Side-chain changes in a minibinder against a bacterial iron-molybdenum cofactor protein

A lone lysine stood on a loop at one side of the binding site, next to an exposed strand and a short stretch of helix. The target was a bacterial dinitrogenase iron-molybdenum cofactor protein, or possibly one domain of it, and the binder had 66 residues. All structures and effects on binding were computed, not measured.

Target sequence: MKICVPSESNQGLKSEVYGHFGSAPFFITYDTESKNMEVIINSNEHHEHGACNPVAAISGKGVDAVVCAGIGAGAMHKLNAAGIKVYCGDYKFAEDCVNAVIKKEAVEMTADKACGGHSCGHH

Starting binder: NNWLSDEEFWRLLLRIAREFGVKYNLIIGQNYYTVILFRDGEKIFDKEFSKRDAVDALREVRRVLQ

Computed backbone of the complex, before any changes:
């Protein structure tokens, strides 16, 4: 299973989680079977017109799950449409997100909650 | 030589992207880079390179954008 985490830095599983998926400077991916890790660096800038370039990179690279503290409804719908599950979690490090999914402790966020103004642990 | 550190590769890719006014995603794996480029919201490039070919990868990126 390949798990993706929005991150503040490119320090692998020791990276701190970045609070919002769509504006994260980095994404860490971890494959629980192969133990391979990747870093996704995104030229995302604040004035982008709702285009979520990370969704394109993530959905094309076999990602099964995203763990985030917050995500916009549009990004969540695009991820779900690509067959990617979105888990809600307020974790400090990418490692904690990965472990939460492995231990089946992470709660899957549904489109209803994202669209209804609910976010995982923020607000 | 065709070798670059990950940091050097990223910084040079960023410079190229700024020069040509394009957005990018860079995926850094164990022994590879995947470079994805966007122009006007459209994906115009998506290719994986061995890290052994880092300098040639940047040359190819420039060529495509010219």
């Amino acid at each position: 299973m390949k798990i993706c985490v929005p991150s503040e830095s490119n320090q692998g599983l020791k990276s701190e989680v970045y609070g919002h998926f769509g504006s994260a400077p980095f994404f860490i991916t971890y494959d629980t079977e192969s133990k391979n890790m990747e870093v996704i660096i995104n030229s995302n800038e604040h004035h982008e017109h709702g285009a979520c370039n990370p969704v394109a990179a993530i959905s094309g690279k076999g990602v099964d799950a995203v763990v985030c503290a917050g995500i916009g409804a549009g990004a969540m719908h695009k991820l779900n449409a690509a067959g990617i599950k979105v888990y809600c979690g307020d974790y400090k490090f990418a490692e904690d997100c990965v472990n939460a999914v492995i231990k089946k402790e992470a709660v899957e966020m549904t489109a209803d909650k994202a669209c209804g103004g609910h976010s995982c642990g923020h607000h | 030589n065709n070798w670059l550190s990950d940091e050097e590769f990223w910084r040079l890719l960023l410079r190229i992207a700024r020069e040509f006014g394009v957005k990018y995603n860079l995926i850094i794996g164990q022994n590879y880079y995947t470079v994805i480029l966007f122009r006007d919201g459209e994906k115009i490039f998506d290719k994986e390179f061995s890290k052994r070919d880092a300098v040639d990868a940047l040359r190819e990126v420039r060529r495509v954008l010219q």

In the starting model, the binder's first strand ran along the target's, with Tyr24, Leu26 and Ile28 making backbone hydrogen bonds to target Ser43, Ile41 and Val39. Binder Trp10 rested on target Phe26 and Ile41, and binder Asp46 formed a salt bridge with the lysine, Lys61. Each mutant was compared with its parent, the best design up to that point.

F38E, in the binder's second strand, ranked far lower than the parent. The phenylalanine had rested on target Ala56, whereas the glutamate only grazed Gly50, Ala51 and Cys52. A carboxylate probably had little to gain on this uncharged surface.

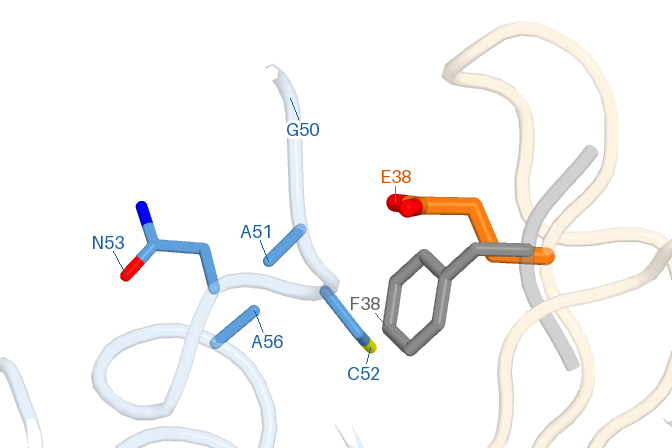
F38E near target Gly50, Ala51, Cys52 and Ala56, with the old side chain gray, the new one orange and target residues blue. The close-ups each come from a single predicted structure, whose polar contacts are dashed; only those that persist from model to model count as bonds in the text.

With I28M, in the first strand, the modelled interaction got weaker. Methionine kept the backbone bond to target Val39 and added side-chain contact with Val39 and Ile41, but binder Asn25 lost its hydrogen bond to target Asn42. Isoleucine, being beta-branched, may have supported the strand better.

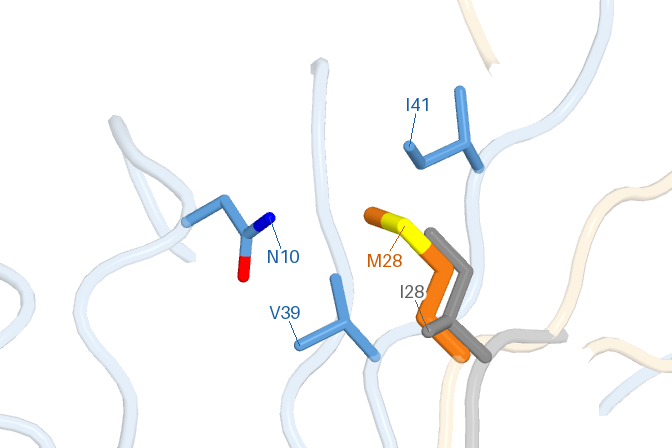
I28M with target Asn10, Val39 and Ile41.

The triple mutant N1S/K23D/D40G came out ahead in the prediction and became the parent. Binder positions 1 and 40 lay in loops without lasting target contact. In the first strand, Lys23 had only skimmed the target loop around Glu45, while Asp23 hydrogen-bonded to Ser43 and lay against Ala51. Binder Tyr24 lost a backbone bond to Ser43. The gain could not be assigned to any one replacement.

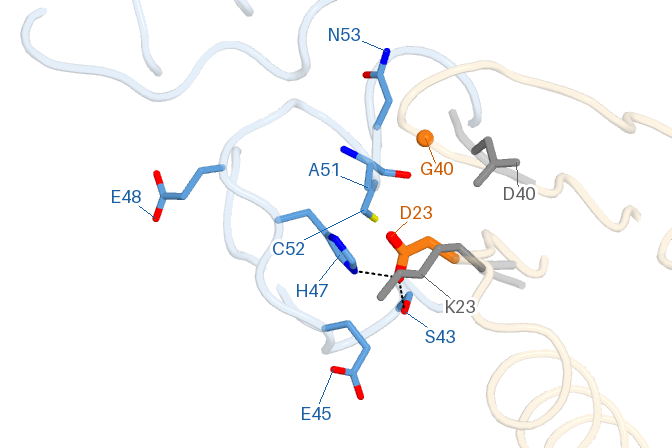
K23D and D40G, with target Ser43, Glu45, Ala51 and their neighbors.

D46E, in the third strand, was computed to be unfavorable. The charge was unchanged, yet the longer side chain lost the salt bridge to target Lys61 and found no other partner, suggesting that geometry mattered as well as charge.

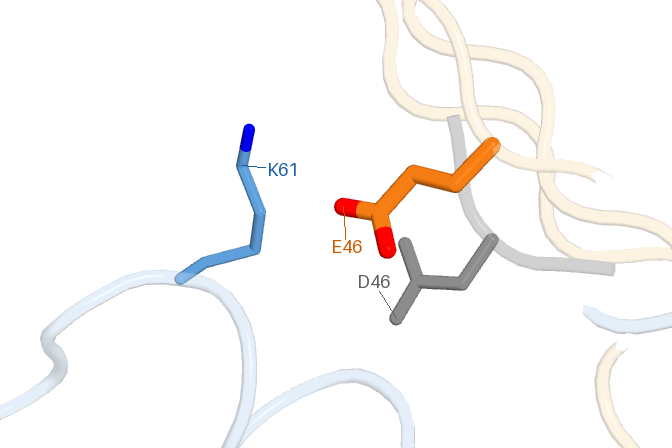
D46E and target Lys61.

I28W underperformed badly in silico. Like isoleucine, tryptophan bonded through its backbone to target Val39 and touched its side chain, and it also reached Asn10 and Ile41. Meanwhile, target Lys61 exchanged binder Asp46 for Thr34 and Glu48, so the bulky ring may have shifted the binder's seating.

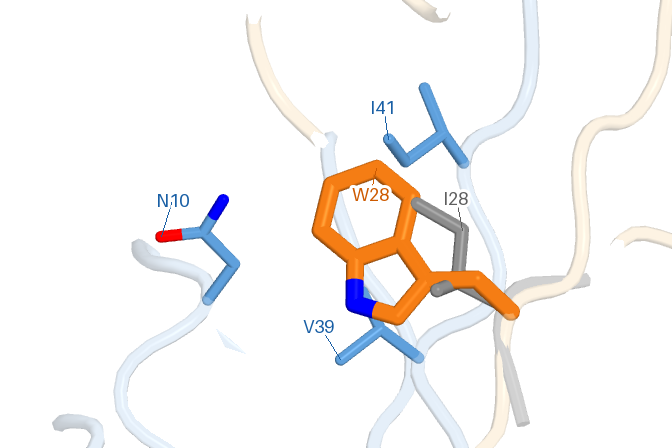
I28W with target Asn10, Val39 and Ile41.

I28G also came out far behind in the prediction. The backbone bond to target Val39 survived, but the side-chain contact vanished, and binder Ile36 and Phe38 came away from the target helix. Glycine favors strands poorly, and all the replacements here were consistent with a need for isoleucine's compact, branched shape.

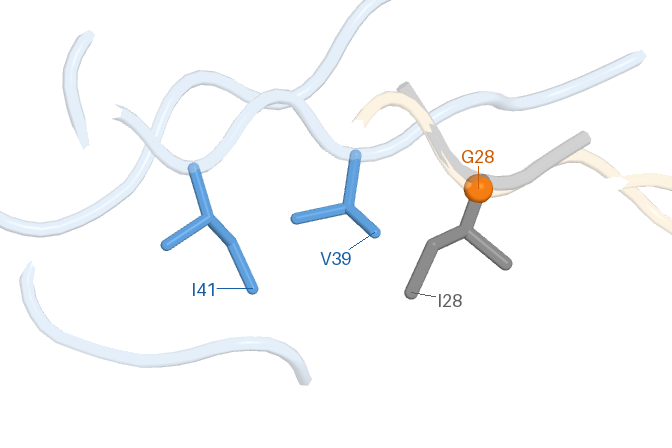
I28G with target Val39 and Ile41.

D23Y/Y24W/N25Q, all in the first strand, left the ranking about the same, and the parent was kept. Tyr23 retained contact with target Ala51 without the hydrogen bond to Ser43. Trp24 kept the strand pairing and reached Ile41, and Gln25 held Asn42 while adding a bond to the backbone of Ala57. Binder Ile36 and Phe38 lost their helix contacts, so gains and losses may have cancelled.

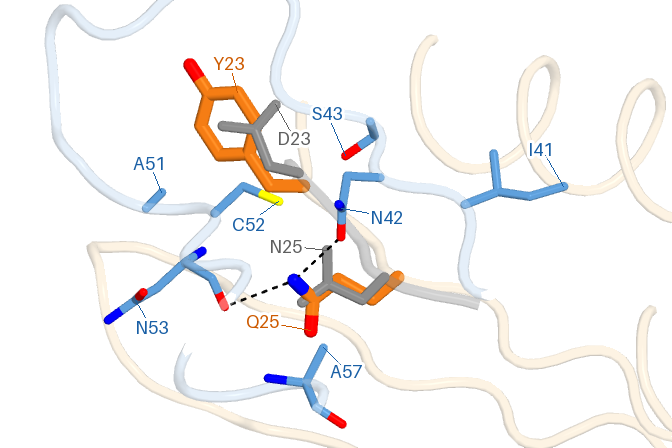
N25Q and D23Y with target Asn42, Ser43, Ala51 and Ala57.

The modelled interaction became much weaker with I27Q. This first-strand isoleucine had lain across target Glu38 and Ile40. Glutamine still touched Ile40 and hydrogen-bonded to Glu38, but binder Asn25 and Ile36 left target Ala57, and Tyr32 no longer lay against Glu38. The new bond apparently could not make up for a loosened nonpolar cluster.

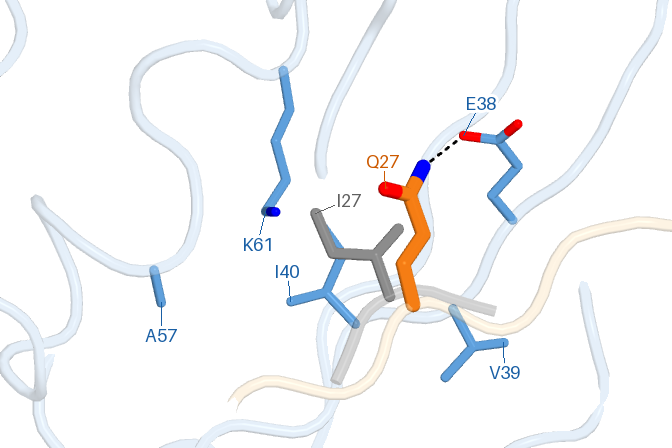
I27Q with target Glu38, Ile40, Ala57 and Lys61.

D23L made no appreciable difference in the prediction and was not kept. Leucine traded aspartate's contacts with target Ser43 and Ala51 for one with Cys52, while binder Tyr24 regained its bond to Ser43. An acid was evidently not essential here.

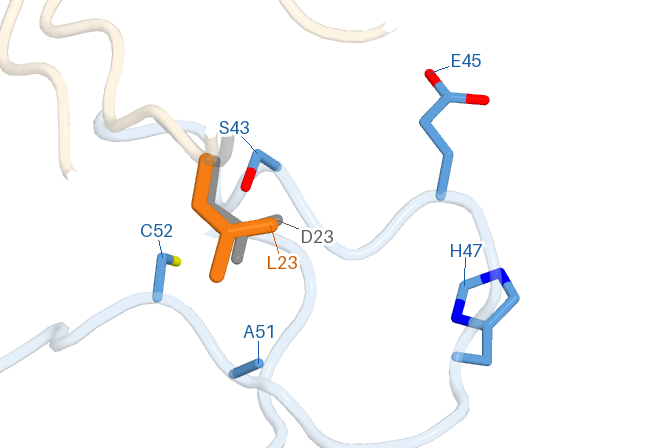
D23L with target Ser43, Ala51 and Cys52.

L14R, in the binder's first helix, outperformed the parent in silico and was carried forward. Neither side chain made lasting contact with the target. Binder Tyr24 recovered its backbone bond to target Ser43, but that had also happened in mutants that did not improve, so the contacts left the gain unexplained.

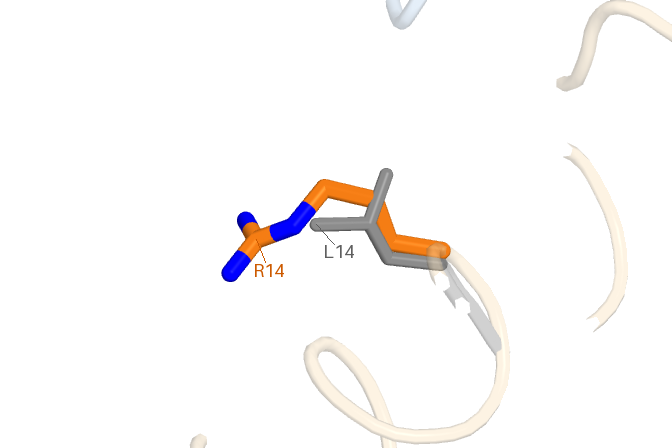
L14R, with no target residue near enough to be drawn.

L26W was computed to be strongly unfavorable. Both residues paired with the backbone of target Ile41 and touched its side chain. With tryptophan in mid-strand, however, binder Trp10 lost target Phe26, binder Phe38 lost Ala56, and the Asp46 salt bridge broke. The ring was probably too large to let the surfaces close.

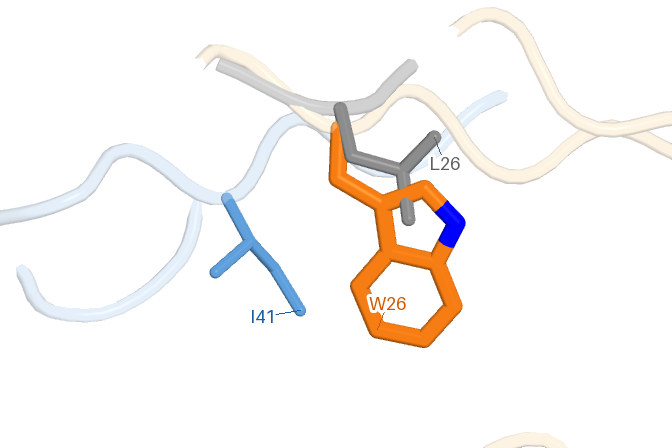
L26W against target Ile41.

D23G ranked lower. In this parent the aspartate only brushed target Ser43, Asn44 and Asn53, and glycine was similarly marginal, though binder Ile28 lost side-chain contact with target Val39. Since leucine had been tolerated, added backbone flexibility was a likelier cause than lost charge.

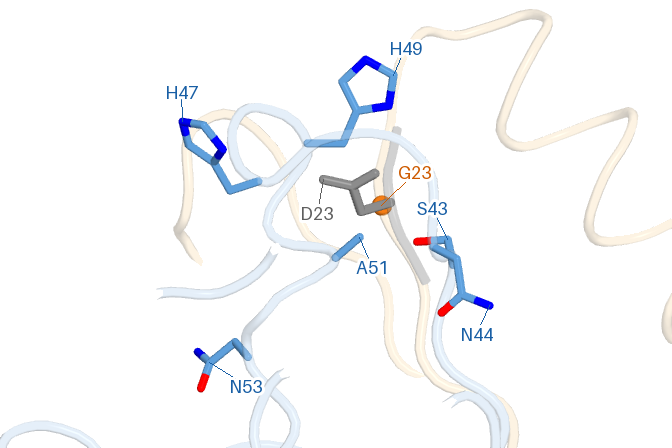
D23G near target Ser43, Asn44, Ala51 and Asn53.

Y24R fell far behind in the prediction. Arginine made a salt bridge to target Glu45 and stayed against Ser43, but the backbone-to-backbone bond with Ser43 was gone. Binder Trp10, Leu26 and Ile28 also lost nonpolar contacts with target Phe26, Ile41 and Val39. An exposed ion pair seemed poor compensation for a frayed strand pairing.

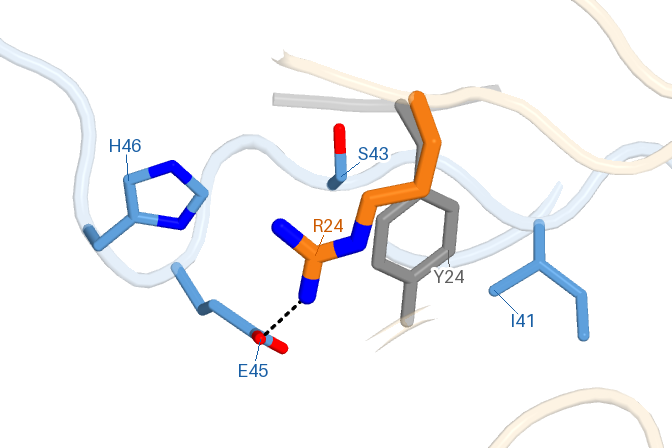
Y24R with target Ile41, Ser43, Glu45 and His46.

I36E, in the second strand, was computed to be roughly neutral and was not adopted. It exchanged nonpolar contact with target Ala57 for a salt bridge to Lys61, while binder Phe38 came off Asn53 and Ala56. The new ion pair may have just offset those losses.

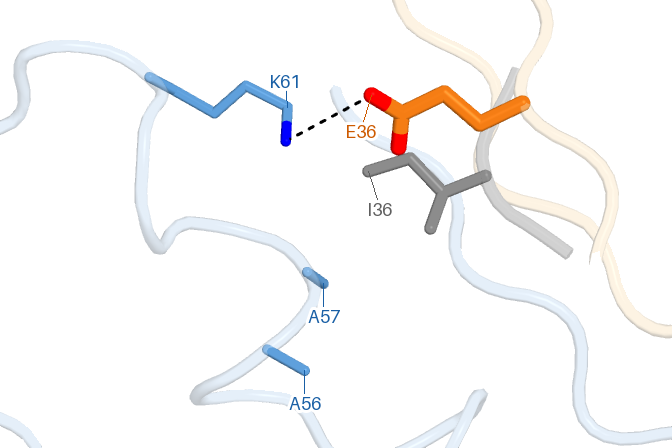
I36E with target Ala56, Ala57 and Lys61.

D46A made the modelled interaction much weaker. Alanine could not replace the salt bridge to target Lys61, and although binder Ile27 and Thr34 picked up contacts with the lysine, neutral groups apparently could not stand in for the carboxylate.

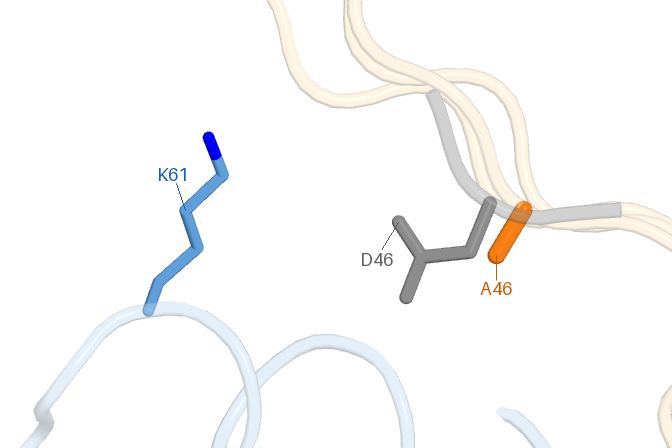
D46A and target Lys61.

F38I ranked level with the parent, which was retained. Phenylalanine had covered target Asn53 and Ala56, whereas isoleucine only lightly touched Cys52 and Ala56. Set beside the glutamate result, this suggested that nonpolar character mattered more here than the ring itself.

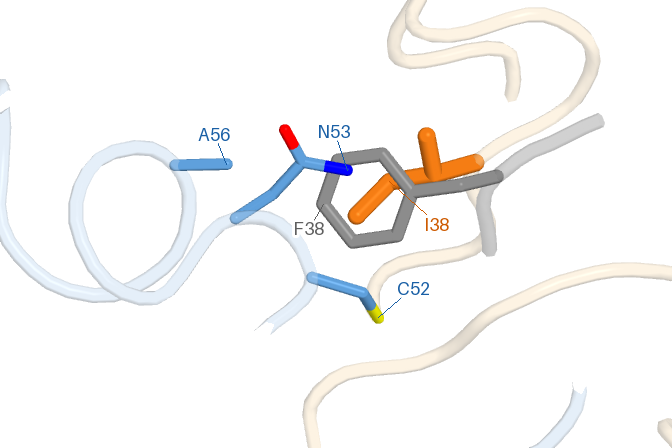
F38I with target Cys52, Asn53 and Ala56.

T34I, in the second strand, was computed to be favorable and became the parent. Threonine had scarcely reached target Lys61, but isoleucine lay against it, plausibly covering the hydrocarbon stem of the lysine while keeping a strand-friendly branched shape. The gain came despite binder Lys43 now lying near that same positive charge.

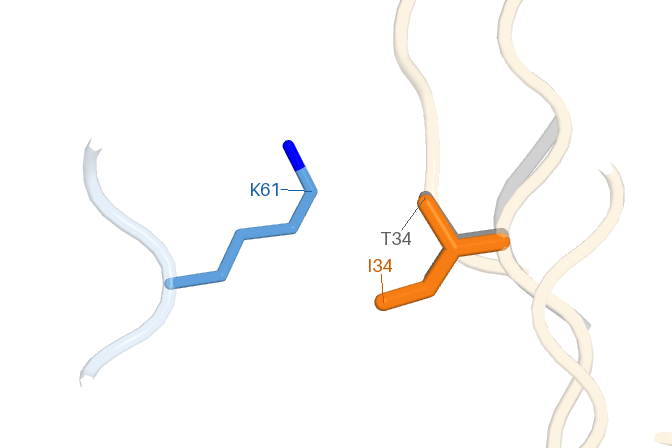
T34I and target Lys61.

D46E, tried on this new parent, again underperformed in silico. This time glutamate kept the salt bridge to target Lys61, but binder Ile34 lost its contact with the lysine, and Asp23 lost a hydrogen bond to target His46. Both glutamate mutants suggested that the shorter aspartate fitted better around Lys61.

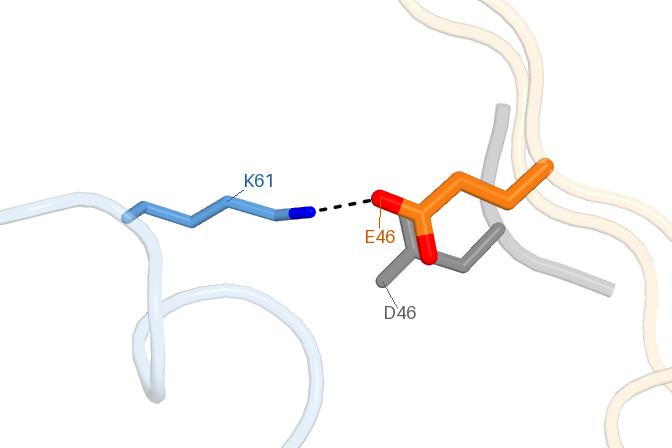
D46E in the Ile34 parent, with target Lys61.

The best design therefore carried N1S/L14R/K23D/T34I/D40G. It ranked far higher than the start, and its interface was predicted with confidence.

Final binder: SNWLSDEEFWRLLRRIAREFGVDYNLIIGQNYYIVILFRGGEKIFDKEFSKRDAVDALREVRRVLQ

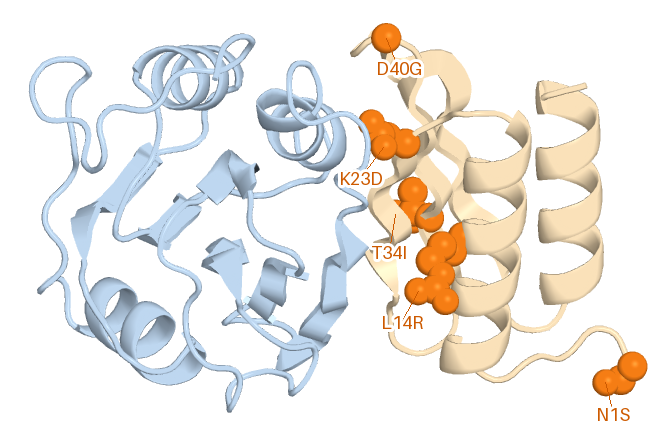
The final complex, with the target pale blue, the binder pale orange and the side chains that differ from the start as orange spheres.

The predictions favored a binder that paired its first strand with target Val39, Ile41 and Ser43 and backed that pairing with well-fitted side chains: an aromatic at binder position 24, leucine at 26, and isoleucine at 27 and 28. Binder Trp10, never varied, covered target Phe26 and Ile41. Target Lys61 was best served by aspartate at binder position 46 and isoleucine at 34, and the helix around target Ala56 by a nonpolar residue at 38. Binder position 23 accepted aspartate or leucine, position 36 accepted isoleucine or glutamate, and arginine was preferred to leucine at 14 for no evident reason. The predictions disfavored tryptophan at 26 or 28, methionine at 28, glycine at 23 or 28, lengthening or removing the acid at 46, and polar or charged replacements at 24, 27 or 38, even when these offered a new hydrogen bond or salt bridge.